Biochemist: The target is a PTS EIIB type-1 domain-containing protein from Globicatella, possibly just one domain of it. Its sequence is MSSKEIAAEIISAVGKTNIKEVTHCATRIRFNVENKKIIAKSNIEALDVVKGTLILNNQFQVFIELSEIQSIYDAILEIVQ

The starting design, a 72-residue minibinder, is GSEAYEGFDSAKAFRKFATVMMRNMIEVMRMKGITDLNKYKDYFIRMDRAKNKGDINEFLRVLDDLMEEVSQ

Backbone model:
Amino acid sequence: MSSKEIAAEIISAVGKTNIKEVTHCATRIRFNVENKKIIAKSNIEALDVVKGTLILNNQFQVFIELSEIQSIYDAILEIVQ
Amino acid sequence: GSEAYEGFDSAKAFRKFATVMMRNMIEVMRMKGITDLNKYKDYFIRMDRAKNKGDINEFLRVLDDLMEEVSQ
């Protein structure tokens, strides 16, 4: 899957209108959301590039294959901007 | 409060995740041509210690630091 396709799957699972803010660091993408309970977490974890997800520091965090995180984050920004 | 479920459901789940991330870090280091892993051994010792203690915040902090170090 391309970075754009992966980003679209993640955004669909989180819910585009559920997202208040998206940021990233060296190891993960971080979502501030309205409602953490509606996130289709298993759909995200099914993506090969996704190494895990968790709620931490009041954020939904998606751990991406470390070499792919920047390209996927950039693609996410194109969708949510 | 009961606002959010944070972290992993179990110590086993965290250790499995941590192992996956440490493996991915090693793969990235190899892709970058890093052959002297002893130079970075203290990072892996700290990550392994945090993994065994169930300390997710320390584990992620060390992983972030290492990833930033090797990306320079």
């Amino acid at each position: 899957m391309s970075s754009k396709e992966i980003a679209a799957e993640i955004i669909s699972a989180v819910g585009k209108t559920n997202i208040k803010e998206v940021t990233h660091c060296a190891t993960r993408i971080r979502f501030n959301v309205e409602n953490k309970k509606i996130i289709a977490k298993s759909n995200i974890e099914a993506l090969d590039v996704v190494k895990g997800t968790l709620i931490l520091n009041n954020q939904f965090q998606v751990f991406i294959e470390l070499s792919e995180i920047q390209s996927i984050y950039d693609a996410i920004l194109e969708i949510v901007q | 409060g009961s606002e959010a479920y944070e972290g992993f459901d179990s110590a086993k789940a965290f250790r499995k995740f941590a192992t996956v991330m440490m493996r991915n870090m090693i793969e990235v280091m190899r892709m970058k041509g890093i052959t002297d892993l002893n130079k970075y051994k203290d990072y892996f010792i700290r990550m392994d210690r945090a993994k065994n203690k169930g300390d997710i915040n320390e584990f992620l902090r060390v992983l972030d630091d290492l990833m930033e170090e090797v990306s320079q």

Where does it sit?

Structural biologist: Against target strands bearing Arg28, Lys51 to Leu56 and Phe63, and neighbouring loops and helices bearing Thr27, Glu65 and Leu66. All structures and binding outcomes here are computed, not measured.

Biochemist: Substitutions are in the binder, their contact partners in the target, and the template is the best design so far. In M21N+N57S+M67Y, Met21 starts against Lys51, Phe63 and Leu66, binder Asn57 grazes Leu56 and target Asn57, and Met67 meets Ala26 and Leu66. How does predicted affinity compare?

Structural biologist: It falls far short of the template. Tyr67 keeps both partners and adds a hydrogen bond to Leu66's backbone, but Ser57 disengages and Asn21 only brushes Lys51. Losing methionine's hydrophobic reach may be costly.

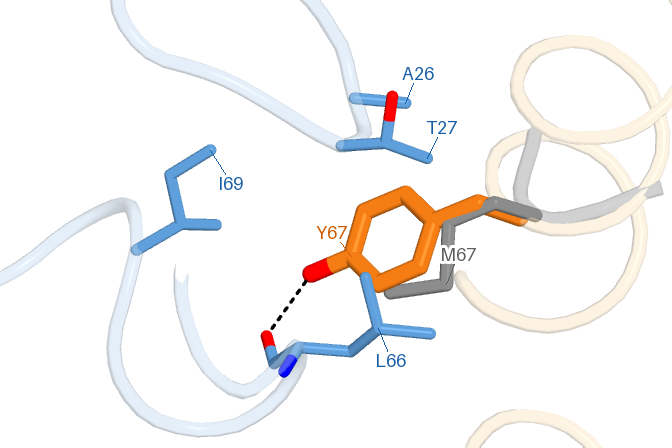
M67Y near target Ala26, Thr27 and Leu66, with the old side chain gray, the new orange and target residues blue. Throughout, dashed lines are the polar contacts of just the one model drawn; the description keeps to bonds found in a majority of the models.

Biochemist: Phe17 and Leu60 rest on Phe63, Leu60 also on Arg28, while Asp64 hydrogen-bonds to Thr27 and salt-bridges Arg28. Is F17A+L60I+D64E a predicted improvement?

Structural biologist: No, a large step backward. Ala17 and Ile60 keep their partners, and Glu64 the salt bridge, but the Thr27 bond goes, as do binder Glu6's hydrogen bonds to the target backbone. Charge alone may not suffice at 64.

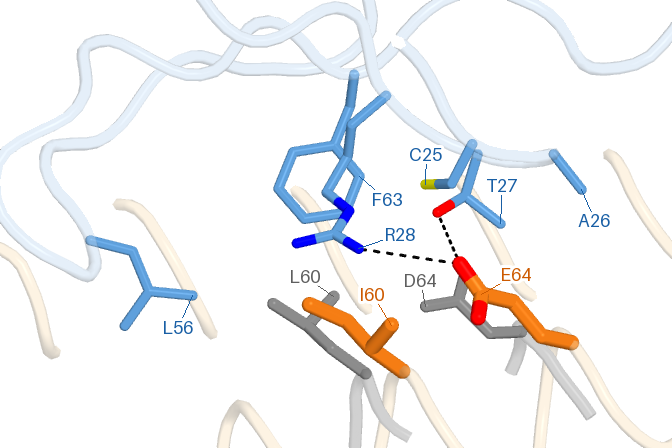
D64E and L60I near target Thr27, Arg28 and Phe63.

Biochemist: Phe8 lies on Leu54, and Val28 on Leu66. True or false: F8L+V28A weakens predicted binding.

Structural biologist: True, greatly. Both smaller side chains lose steady contact, probably lacking the reach, and Glu6's hydrogen bonds vanish again.

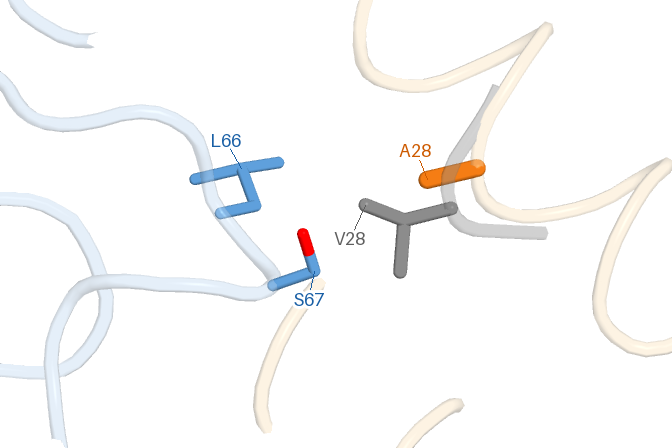
V28A near target Leu66 and Ser67.

Biochemist: N24G+L60I changes Leu60 along with Asn24, which hydrogen-bonds to Glu65 and Leu66's backbone. How is it expected to fare?

Structural biologist: Worse, and the binder shifts. Gly24 has no side chain to make those bonds, a plausible cost, while Ile60 keeps Phe63 but leaves Arg28.

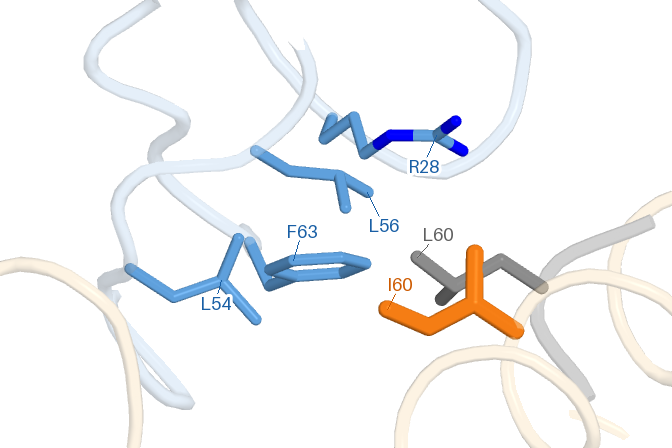
L60I near target Arg28, Leu54, Leu56 and Phe63.

Biochemist: Ala4, in the binder's opening loop, touches Lys36. Which way does predicted binding move with A4V+V28I+L60I, which also alters the Leu66 and Phe63 contacts?

Structural biologist: Downward. Val4 and Ile28 keep their partners, and Ile60 loses only Arg28, so the contacts explain little.

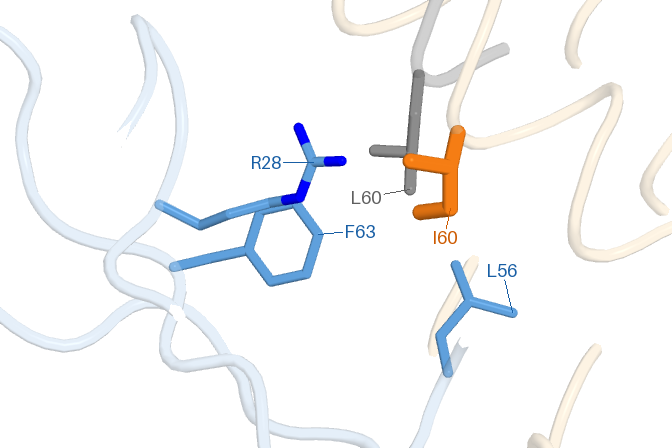
L60I near target Arg28, Leu56 and Phe63.

Biochemist: V28I+N57D replaces the valine on Leu66 and the lightly touching asparagine in helix 3. How does modelled affinity compare?

Structural biologist: Far below the template's. Ile28 now only skims Leu66, Asp57 remains peripheral, and Glu6 loses one hydrogen bond. Neither substitution can be singled out.

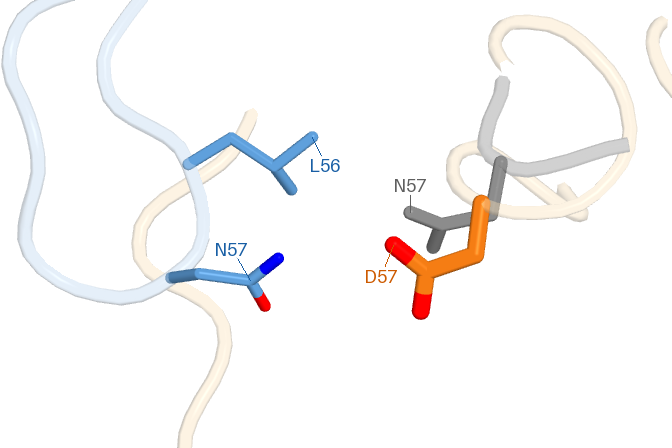
N57D near target Leu56 and Asn57.

Biochemist: Ile56 sits against target Leu56, while Phe17 and Leu60 share Phe63. Is F17Y+I56V+L60V predicted to improve matters?

Structural biologist: No, a step backward. Val60 keeps its partners, but Tyr17 leaves Phe63 for Lys51 and Gly52, and Val56 merely grazes Leu54. The hydrophobic patch is probably less well covered.

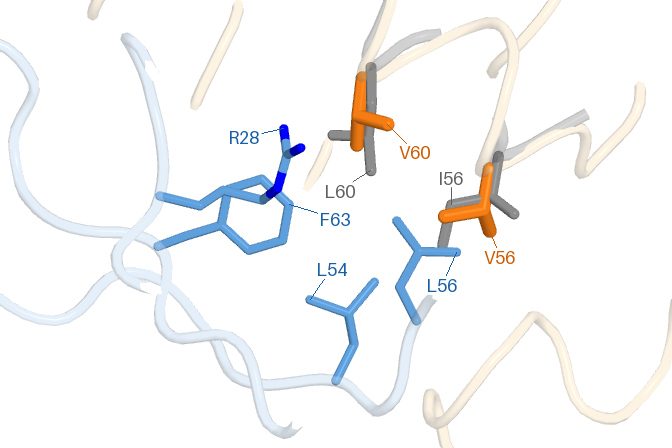
L60V and I56V near target Arg28, Leu54, Leu56 and Phe63.

Biochemist: F8L+D64K alters the ring on Leu54 and the acid on Thr27 and Arg28. True or false: computed binding weakens.

Structural biologist: True, severely, and no reliable binding arrangement emerges. Lysine would put positive charge beside Arg28, though Leu8 may contribute too.

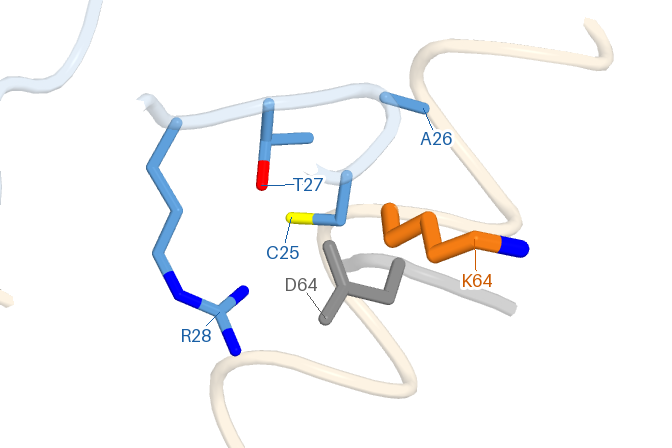
D64K near target Thr27 and Arg28.

Biochemist: Glu6 lies along Ile55 to Asn57, bonding to the backbone of target Asn57 and Asn58. How should E6L+N57L+D64F fare, with binder Asn57 and Arg28's acidic partner also replaced?

Structural biologist: Far worse, by prediction, with no dependable placement. Hydrophobic side chains cannot make the polar bonds of Glu6 or Asp64, which may be why.

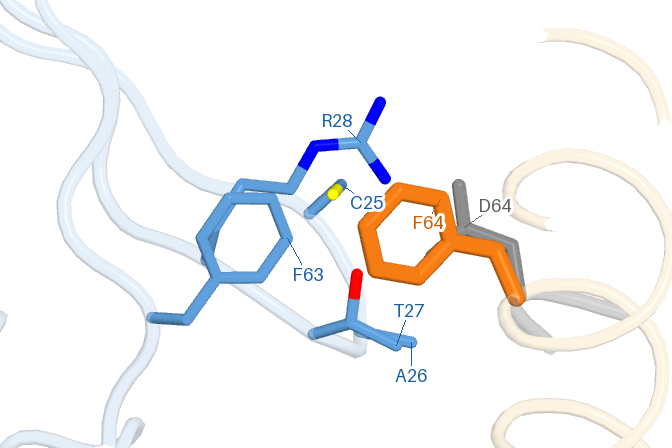
D64F, laid onto the template's pose, near target Thr27, Arg28 and Phe63.

Biochemist: Tyr5 just brushes Ile55, while Leu60 and Asp64 both meet Arg28. Where does Y5I+L60K+D64M take predicted binding?

Structural biologist: Sharply downward, leaving the pose uncertain. Arg28 would lose its acidic partner and gain a positive neighbour, a likely penalty.

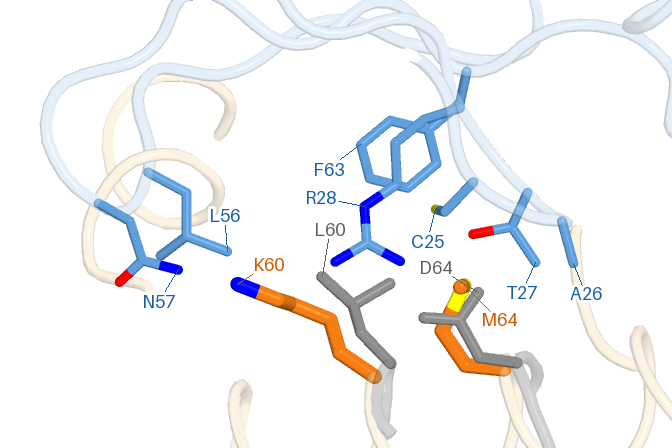
D64M and L60K, laid onto the template's pose, near target Thr27, Arg28 and Phe63.

Biochemist: F17W+M21N replaces two helix 1 residues touching Phe63. How does expected affinity compare?

Structural biologist: It falls well short, without a trustworthy pose. Tryptophan may crowd the patch, and asparagine again puts a polar group where methionine lay.

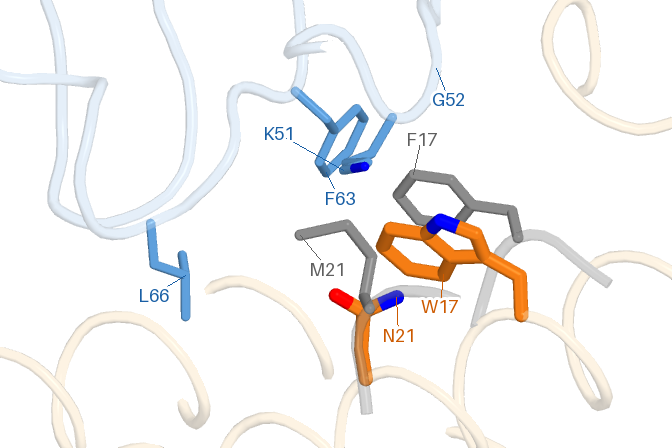
F17W and M21N near target Lys51, Phe63 and Leu66.

Biochemist: Phe8 covers Leu54, Asn24 bonds to Glu65, and Leu60 meets Arg28 and Phe63. Is F8W+N24E+L60R a computed improvement?

Structural biologist: No, a major setback, with no convincing placement. Repulsion is plausible twice: Glu24 would face Glu65, and Arg60 would face Arg28.

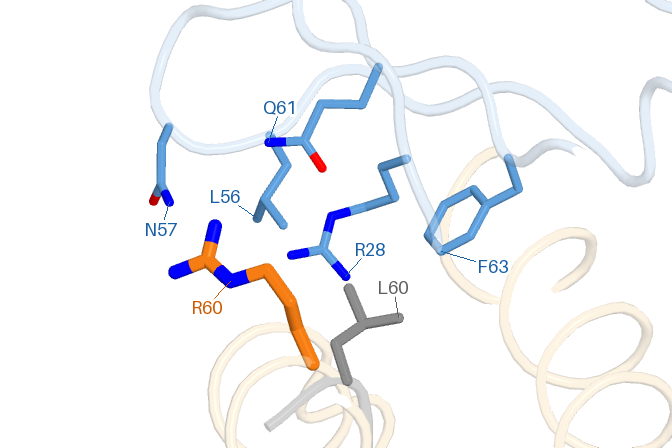
L60R near target Arg28, Leu56 and Phe63.

Biochemist: F17L+L60I swaps two of Phe63's neighbours for other hydrophobic residues. True or false: predicted binding weakens.

Structural biologist: True, considerably. The binder shifts, with Leu17 on Leu54 and Phe63, and Ile60 on Leu54 and Leu56. Asp64 gains a salt bridge to Arg30, but Glu6 loses contacts. Phe17's ring may help set the orientation.

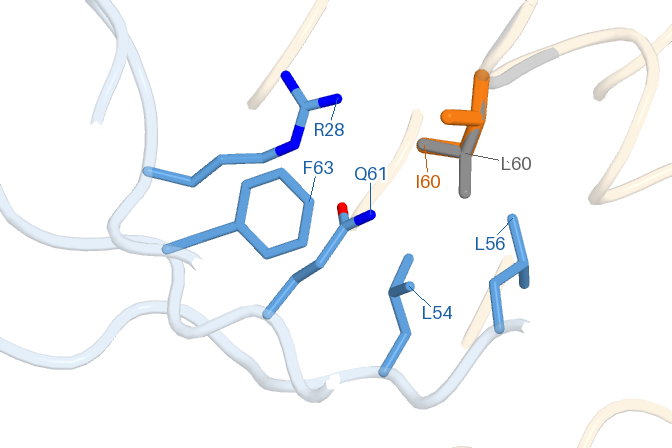
L60I near target Leu54, Leu56 and Phe63, with the old binder laid onto the new pose.

Biochemist: Ala4 touches Lys36, Met25 touches Leu66, and Leu60 spans Arg28 and Phe63. How is A4G+M25V+L60I expected to fare?

Structural biologist: Better, and it becomes the template. Val25 keeps Leu66 and Ile60 keeps Phe63, but Gly4 leaves Lys36, and Glu6 and Gly7 lose hydrogen bonds. The contacts don't explain the gain. Still, Ile60 is evidently tolerable, so it cannot simply be blamed for earlier losses.

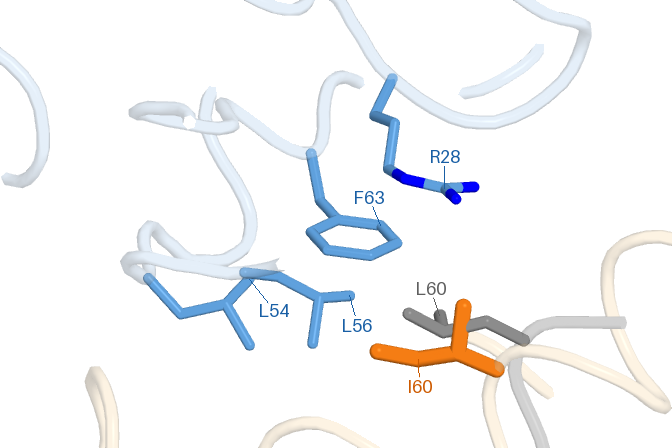
L60I near target Arg28, Leu54, Leu56 and Phe63.

Biochemist: In this template, Asn24 still bonds to Glu65 and Leu66, and Met31 grazes Ser67. Which way does N24S+M31Q move modelled binding?

Structural biologist: Downward. Gln31 makes no lasting contact, and Ser24 touches Leu66 without either hydrogen bond, perhaps being too short to make them readily.

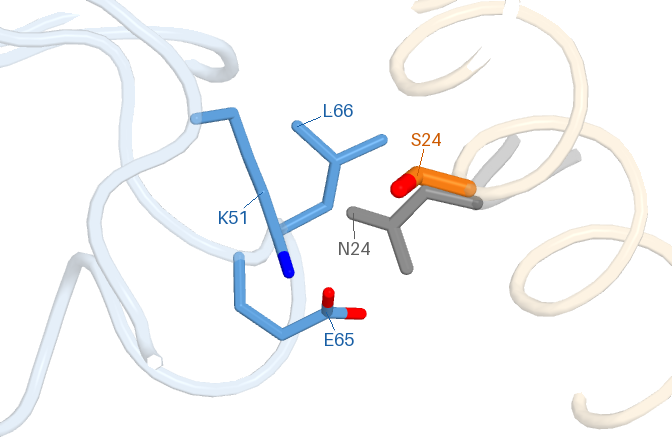
N24S near target Lys51, Glu65 and Leu66.

Biochemist: Glu27 sits close to Glu65, and Ile56 now only brushes Leu54. How does E27N+I56T compare in predicted affinity?

Structural biologist: It far outperforms the template and replaces it. Asn27 has no steady contact, and Thr56 still brushes Leu54. In the loop, Gly4 gains backbone hydrogen bonds with target Asn57 and Asn58, and Tyr5 settles on Leu56. Relief of repulsion from Glu65 is a plausible reason, though the two substitutions aren't separated.

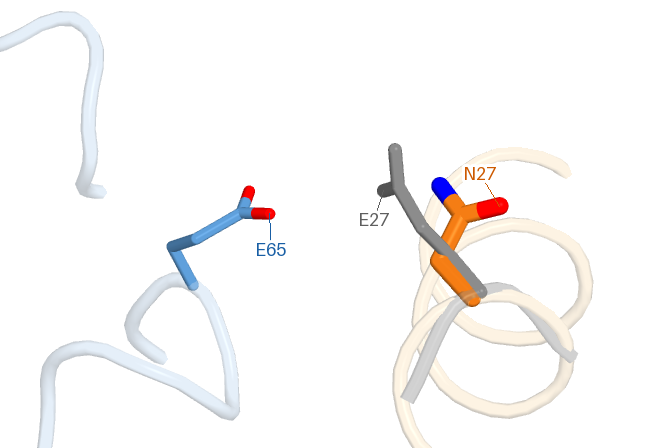
E27N near target Glu65.

Biochemist: Y5F+N24S+M31Q changes that tyrosine on Leu56, the asparagine on Glu65 and Leu66, and the methionine near Ser67. Is it a predicted improvement?

Structural biologist: No, a long step backward. Ser24 bonds to Glu65 this time, but not to Leu66's backbone, and Gln31 disengages. Phe5 only skims Ile55, and Gly4 and Glu6 lose their backbone bonds. Tyrosine may help seat the loop.

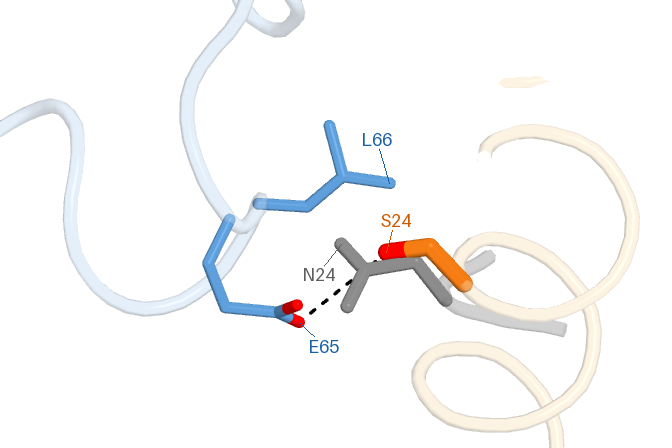
N24S near target Glu65 and Leu66.

Biochemist: Ile60 rests on Phe63, Asp64 holds Thr27 and Arg28, and Met67 covers Ala26, Thr27 and Leu66. True or false: I60M+D64E+M67E weakens computed binding.

Structural biologist: True, by a wide margin. The binder shifts, Met60 meets Leu54 and Phe63, both glutamates pair with Arg28, and Glu67 bonds to Thr27. But Met67's packing, Gly4's backbone bonds and binder Asp9's salt bridge to Lys41 disappear, probably outweighing the gains.

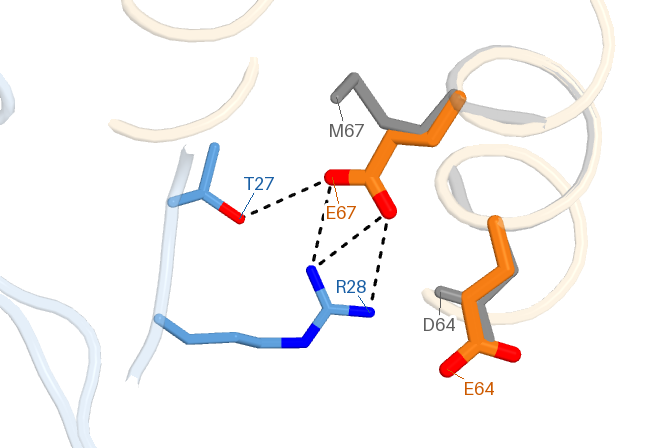
M67E and D64E near target Thr27 and Arg28, with the old binder laid onto the new pose.

Biochemist: Which design comes out best overall?

Structural biologist: The one carrying A4G+M25V+E27N+I56T+L60I, predicted to bind far better than the start, with a confidently modelled interface. Its sequence is GSEGYEGFDSAKAFRKFATVMMRNVINVMRMKGITDLNKYKDYFIRMDRAKNKGDTNEFIRVLDDLMEEVSQ

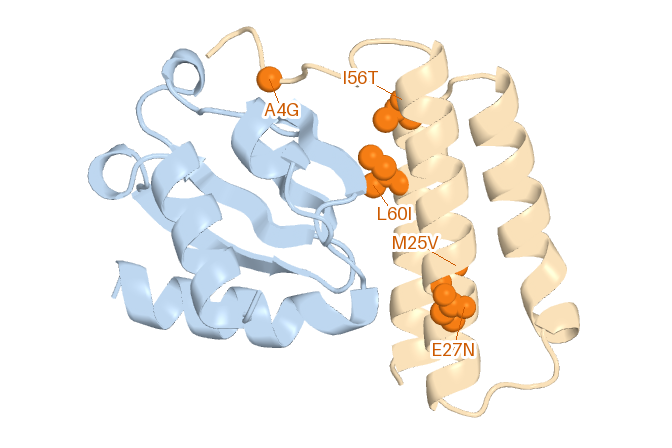
The final complex, target pale blue and binder pale orange, with side chains that differ from the start as orange spheres.

Biochemist: What does this target want from a binder?

Structural biologist: With substitutions always combined, individual preferences are inferences. The predictions favor hydrophobic cover for target Phe63 and Leu66, from binder Phe17, Met21, Val25, Val28, Ile60 and Met67. They favor a short acid at 64 for Thr27 and Arg28, and asparagine at 24 for Glu65 and Leu66's backbone. The binder's loop does best with Gly4 and Glu6 bonding backbone to backbone, Tyr5 on Leu56 and Phe8 on Leu54. Keep position 27 neutral, and avoid acids facing Glu65, positive charges beside Arg28, and polar replacements for Met21 or Met67.